Side-chain swaps in a nanobody against an Arenibacter protein

The target was a heavy-metal-associated domain-containing protein from Arenibacter, possibly just one domain of it: MWAVAKIQHLKTDADRLKIIRNLNRILDIRVVDVDVLEGKLFFRYKNSFAFEQAKRELYRIGYPMITYTRSGEPNESTDQSYWT

The starting nanobody, numbered sequentially along its chain, was: QVQLQESGGGLVQAGGSLRLSCAASGSTFNIIMMGWYRQAPGKEREQVAGILYTGATFYADSVKGRFTISRDNDTVYLQMNSLKPEDTAVYYCAAYKNISGDVILLTPYWGQGTQVTVSS

Predicted starting complex, target first:
């Protein structure tokens, strides 16, 4: 599964590196790309638990998700996220 | 309002190669990712590869080093090398559009699927 998220305060290469470093420590998370110009983060995740861990970690390090879109798979997803 | 047309499937011997194509048409300007999924009989559909509007790519572990996704305008290709019998599946193209405003889990647009059969 993959997601794209718009990230608050993502403006520099230093922000990009901090996000990559902290997210890649999470089991079942792999950063795919960080678009600093658009303030977007692209990452893979194994399950909804891993997605929520990434969301919490981003909040903890000062880079909260503003908006996000997750890939739909043919299996049933019970993702109950609502946008803030 | 996005139509996806797949082609390039077929029968091939193990160790062989195939190249899948997916042409997107319609309202394609806000597509953020295109990718390939596959589904074998009695199994769940699984993600094979994806390519972002940035050009960044990603792959399932089972196909890394053998499959290559690429993009030319609104057409996405999947080069499949060193094919194995376990790669036998219906391969689906998918496209994801960004929704303006609030966050909603975006359902992808799907192609019709193309059969890939790898004989031993």
């Amino acid at each position: 599964m993959w997601a794209v998220a718009k990230i608050q305060h993502l403006k520099t290469d230093a922000d990009r590196l901090k996000i990559i470093r902290n997210l890649n420590r999470i089991l079942d998370i792999r950063v795919v790309d960080v678009d600093v110009l658009e303030g977007k983060l692209f990452f893979r995740y194994k399950n909804s638990f891993a997605f929520e861990q990434a969301k919490r970690e981003l909040y903890r390090i000062g880079y909260p998700m503003i908006t996000y879109t997750r890939s739909g798979e043919p299996n049933e997803s019970t993702d109950q996220s609502y946008w803030t | 309002q996005v139509q996806l047309q797949e082609s390039g499937g077929g029968l091939v011997q193990a160790g062989g190669s195939l190249r899948l194509s997916c042409a997107a048409s319609g309202s394609t300007f806000n597509i953020i990712m295109m990718g390939w999924y596959r589904q074998a009989p009695g199994k769940e559909r699984e993600q094979v590869a994806g390519i972002l509007y940035t050009g960044a790519t990603f792959y399932a572990d089972s196909v890394k080093g053998r499959f290559t996704i690429s993009r030319d305008n609104d057409t996405v290709y999947l080069q499949m090398n060193s094919l194995k019998p376990e790669d036998t599946a219906v391969y689906y193209c998918a496209a994801y559009k960004n929704i303006s405003g609030d966050v909603i889990l975006l359902t992808p647009y799907w192609g019709q699927g193309t059969q890939v059969t790898v004989s031993s």

Every structure and binding verdict here came from computation, not measurement.

The predicted outcome for Y59L + L106I, against the starting baseline, was a wash. In CDR2, position 59 gave up its backbone hydrogen bond to target R44. In CDR3, I106 kept leucine's contact with target T69, reached W2 and formed a backbone hydrogen bond with R70. These changes may have offset each other, and neither swap was kept.

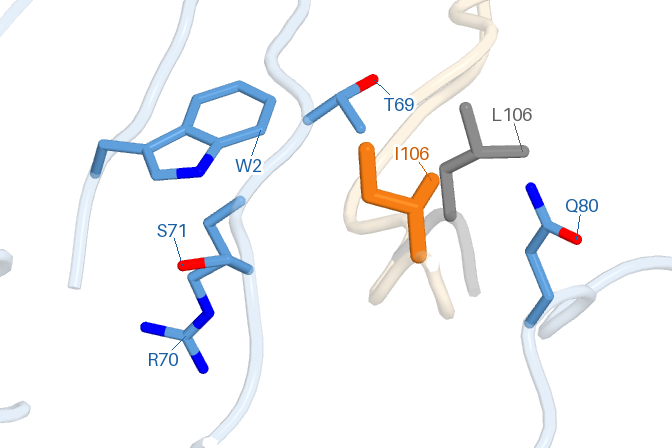
L106I near target W2, T69 and R70, with the old side chain gray, the new one orange and target residues blue. Here and below, any dashes link polar atoms that lie close in one sampled model; a bond that most other predictions lack is treated as absent in the text.

In the Y53L + I104A variant, predicted recognition of the target was poorer than the baseline's, and no reliable pose emerged. Y53 had hydrogen-bonded to target D35 and rested against F42, while I104 only grazed T69. Leucine's side chain cannot make that bond, a plausible cost, though shortening I104 may also have mattered.

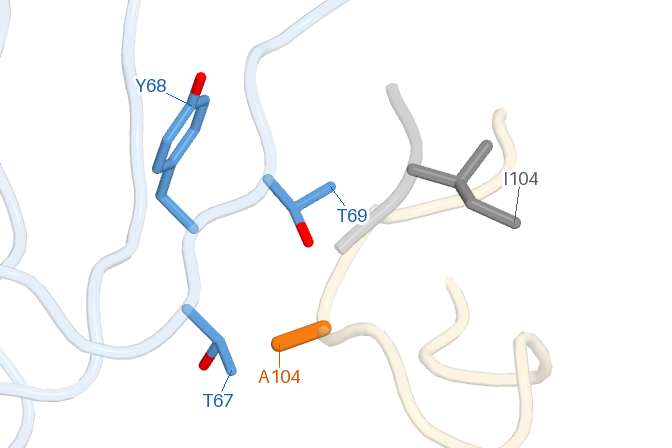
I104A overlaid on the baseline pose, beside target T67, Y68 and T69.

Next came G101D + P108R, which helped predicted binding and became the baseline. Neither CDR3 position had touched the target steadily. Now D101 brushed target K6, and R108 brushed S71, T78 and Q80. The pose also shifted, bringing binder I104 against target A5 and K6, so the benefit may have been indirect.

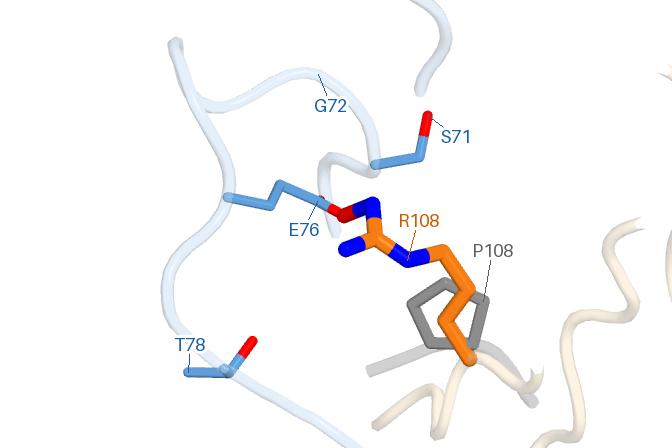
P108R with target S71, G72, E76 and T78.

With Y59E + I104L, the modelled hold on the target tightened, and both swaps were carried forward. E59 made only faint contact with target R44. L104 kept the contacts with target V4, A5 and K6 and the backbone bond to T69, while its side chain traded T69 for T67 and Y68. Binder V103 lost its packing against T67, but D101 gained a backbone bond to target K6 and salt bridges to K6 and K40. Leucine may have settled the loop where the aspartate could reach those lysines.

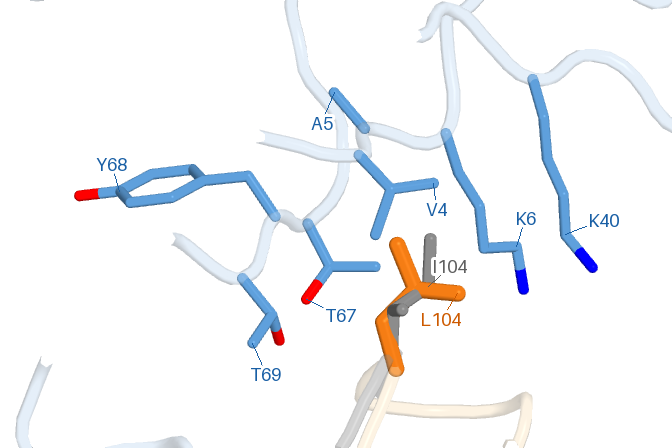
I104L among target V4, A5, K6, T67, Y68 and T69.

Variant L52I + Y53W behaved as an improved binder in the prediction and became the baseline. I52 touched target V32 and F42, as leucine had. W53 preserved the hydrogen bond to target D35 and the contact with F42, and extended to V4 and K40. Tryptophan offers a donor on a broader ring, which seemed to suit this mixed polar and greasy surface. Binder I32, M33 and T54 also gained contacts, with target V4, F42 and D33 respectively.

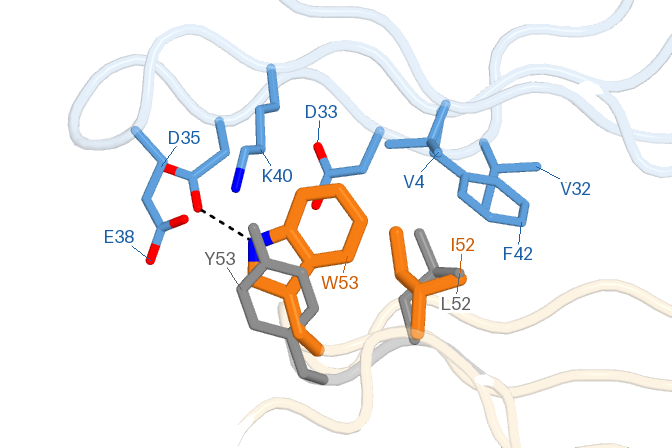
L52I + Y53W with target V4, V32, D35, K40 and F42.

For I52V + I99Y, the computed outcome was a large loss against the baseline. The shorter V52 still met target F42 but no longer V32, and Y99 lost isoleucine's glancing contact with target Y82. The pose shifted, leaving binder D101 near target E38. Thinner packing and repulsion between those acids could both have contributed.

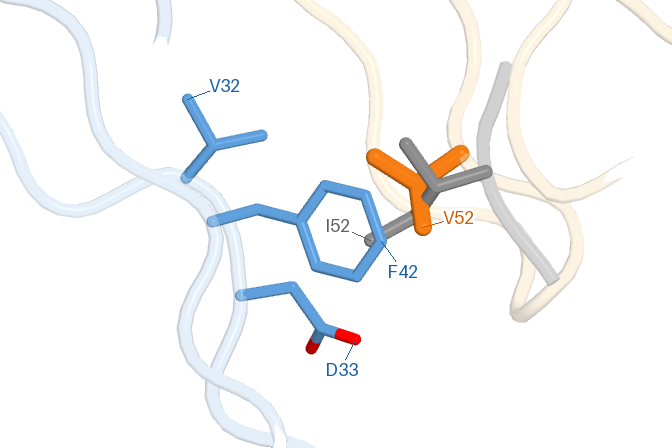
I52V beside target V32, D33 and F42.

With I52W + W53H, predicted recognition was far poorer than the baseline's, with no dependable pose. Tryptophan may have been too bulky for isoleucine's place against target V32 and F42, while histidine offered less surface to span V4, D35, K40 and F42.

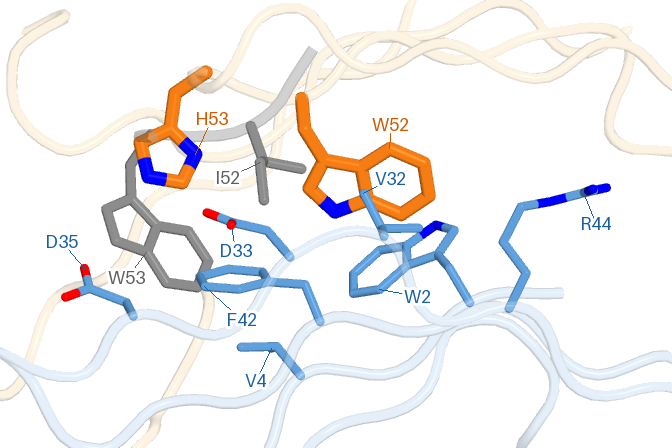
I52W + W53H with target V4, V32, D35 and F42.

Then came T54V + D101S, which badly hurt predicted binding and left the pose uncertain. Valine resembles threonine in shape but lacks the hydroxyl suited to bonding with target D33. Serine lacks the charge that paired with target K6 and K40. Either loss could have been responsible.

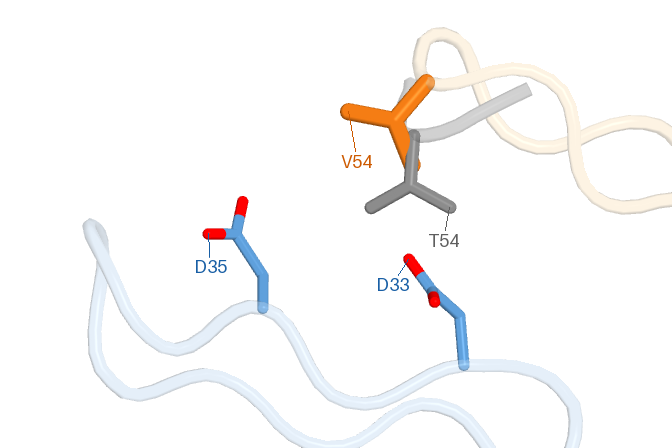
T54V next to target D33 and D35.

With Y96S + L106M, the modelled hold loosened sharply. Both CDR3 positions still touched target W2, and M106 kept T69 and added V4. However, binder I32 lost target V4, and L104 exchanged its backbone bond to target T69 for simple packing. Methionine may have crowded its neighbors, or serine may have covered W2 too thinly.

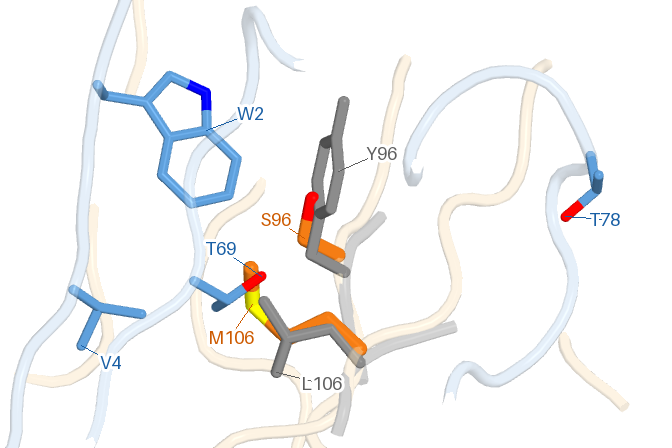
Y96S + L106M around target W2, V4 and T69.

Variant V103P + L105N was predicted to be a severely compromised binder and could not be placed reliably. V103 had made a backbone hydrogen bond to target T67, and L105 had leaned on Q80. Proline restricts the backbone and lacks an amide hydrogen, so it may have disrupted that pairing, while asparagine removed nonpolar surface.

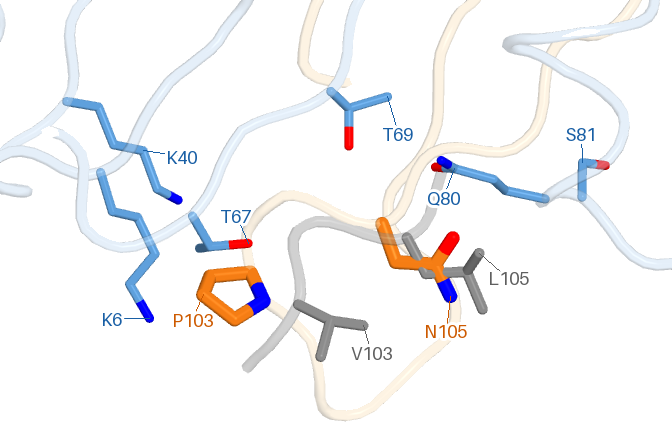
V103P + L105N overlaid on the baseline pose, near target T67, T69 and Q80.

The predicted result of I32V + Y109I was a large loss against the baseline. In CDR1, valine fell short of target V4, which isoleucine had reached. Position 109 had no stable contact before or after. Binder I52 picked up target D33, but A56 lost V32 and D101 lost its salt bridge to K6, suggesting a disturbance across several loops.

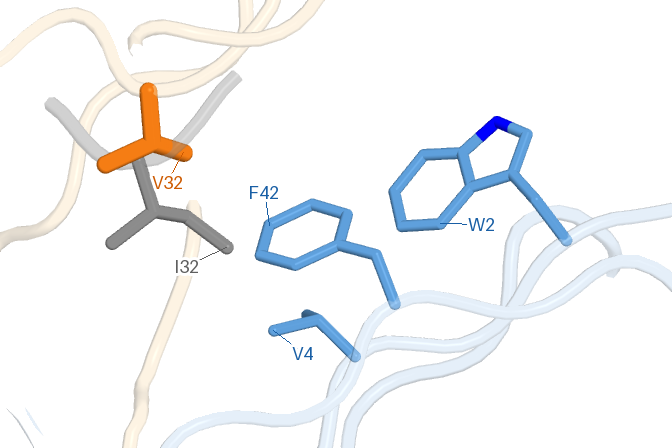
I32V with target W2, V4 and F42.

In the I32L + E59D variant, predicted recognition roughly equalled that of the baseline, which stayed in place. L32 still reached target V4, so reach seemed to matter more than branching here. D59 kept the bond to target R44 that E59 made in this baseline, as a backbone interaction readily could.

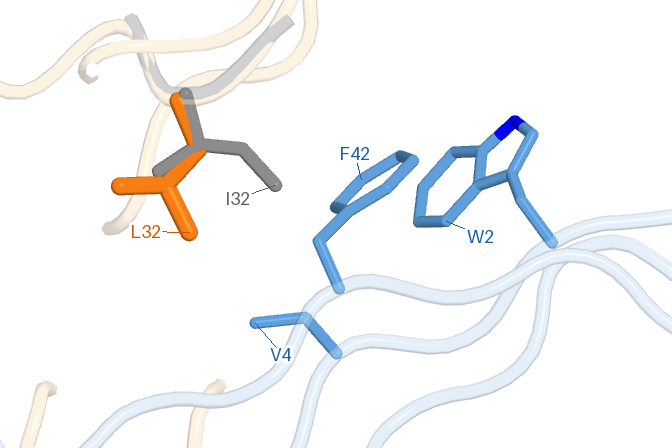
I32L with target W2, V4 and F42.

The pair I52N + Y96R greatly weakened predicted binding and yielded no trustworthy pose. It replaced isoleucine with a polar amide beside target V32 and F42, and an aromatic ring with a charged chain beside W2. Both probably made poorer partners for these hydrophobic residues.

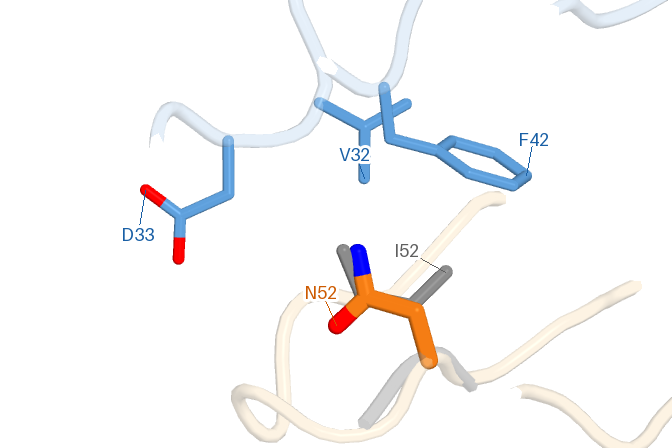
I52N overlaid on the baseline pose, beside target V32, D33 and F42.

With F58P + Y96L, the computed hold loosened drastically, and the pose was unresolved. F58 had lain against target V32, F42 and R44. Proline could hardly cover that area and may have distorted the backbone. Y96 had now been replaced in several losing variants, though never alone, so the value of its ring against target W2 remained an inference.

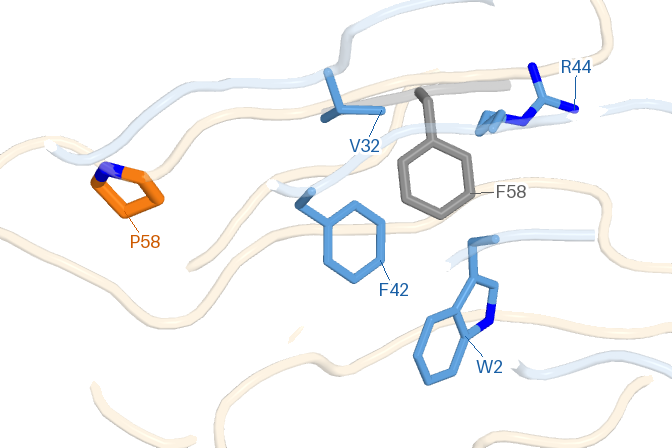
F58P overlaid on the baseline pose, with target W2, V32, F42 and R44.

Variant D101G + Y109G behaved as a weaker binder in the model. G101 lost the backbone bond and both salt bridges, only skimming target K40, while the previously unengaged position 109 grazed W83. Binder V103 and L104 lost their links to target T67, and I32 lost V4. Binder Q1 found target S81, Y82 and T84, apparently too little compensation.

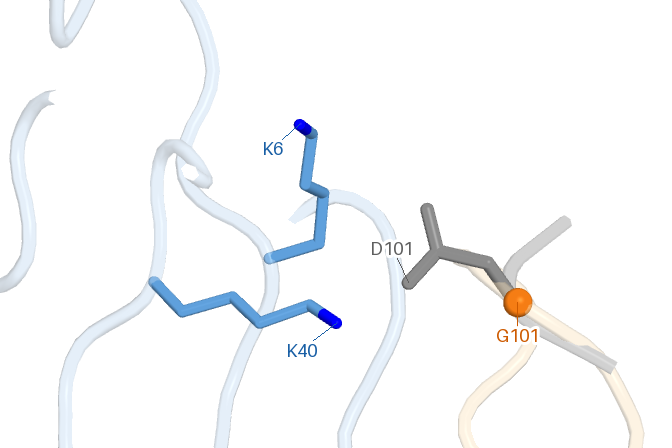
D101G near target K6 and K40.

The predicted outcome for E59N + Y109H was a draw, so the baseline stood. N59 retained the backbone bond to target R44, suggesting that a negative charge was unnecessary there. H109, like the tyrosine, had no lasting contact with the target.

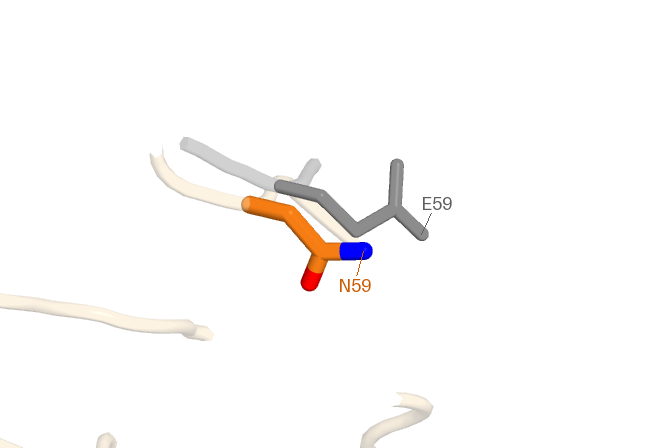
E59N, with no target residue close enough to be drawn.

In the I52L + E59D variant, predicted recognition was far poorer than the baseline's. L52 still touched target V32 and F42, and D59 still bonded to R44. Yet binder I32 moved from target V4 to F42, W53 lost V4, and T54 lost its packing against D33. Since E59D had been tolerated alongside I32L, leucine was the likelier cause. Isoleucine's branching may have helped position its neighbors.

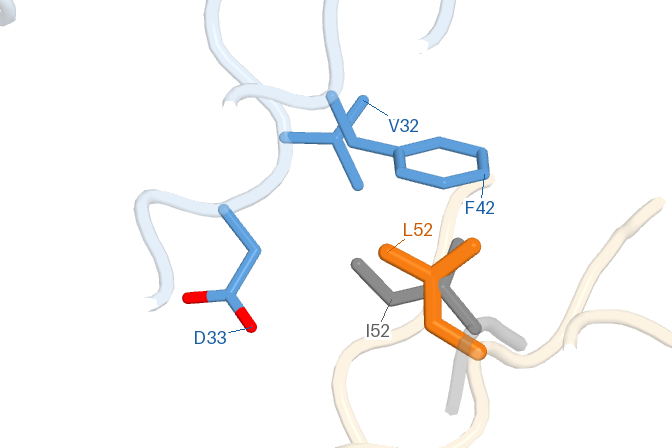
I52L beside target V32, D33 and F42.

The best design overall carried L52I + Y53W + Y59E + G101D + I104L + P108R. It had a confidently modelled interface and was predicted to bind far better than the start: QVQLQESGGGLVQAGGSLRLSCAASGSTFNIIMMGWYRQAPGKEREQVAGIIWTGATFEADSVKGRFTISRDNDTVYLQMNSLKPEDTAVYYCAAYKNISDDVLLLTRYWGQGTQVTVSS

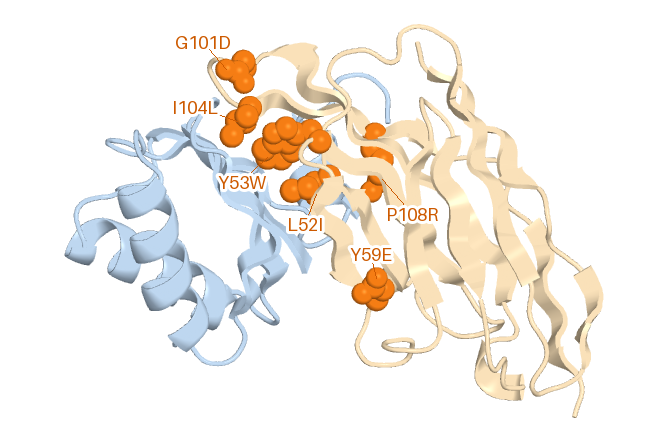
The final complex, with the target pale blue, the binder pale orange and side chains that differ from the start as orange spheres.

The predictions favored a binder that covered the target's hydrophobic strand residues and paired with the charges around them. In CDR2, that meant isoleucine at 52 and an aromatic at 58 over target V32 and F42, tryptophan at 53 bonding to D35, and threonine at 54 bonding to D33. In CDR1, position 32 did best with isoleucine or leucine reaching target V4. In CDR3, the favored arrangement had Y96 and L106 against target W2, an acid at 101 facing K6 and K40, and V103 and L104 making backbone bonds to T67 and T69. Position 59 tolerated varied side chains.

Because swaps came in pairs, these individual preferences remained inferences. The predictions argued against changing the size, shape or polarity of binder position 52, shortening 32, removing the ring at 96, stripping the polar groups from 53, 54 or 101, and putting proline at 58 or 103.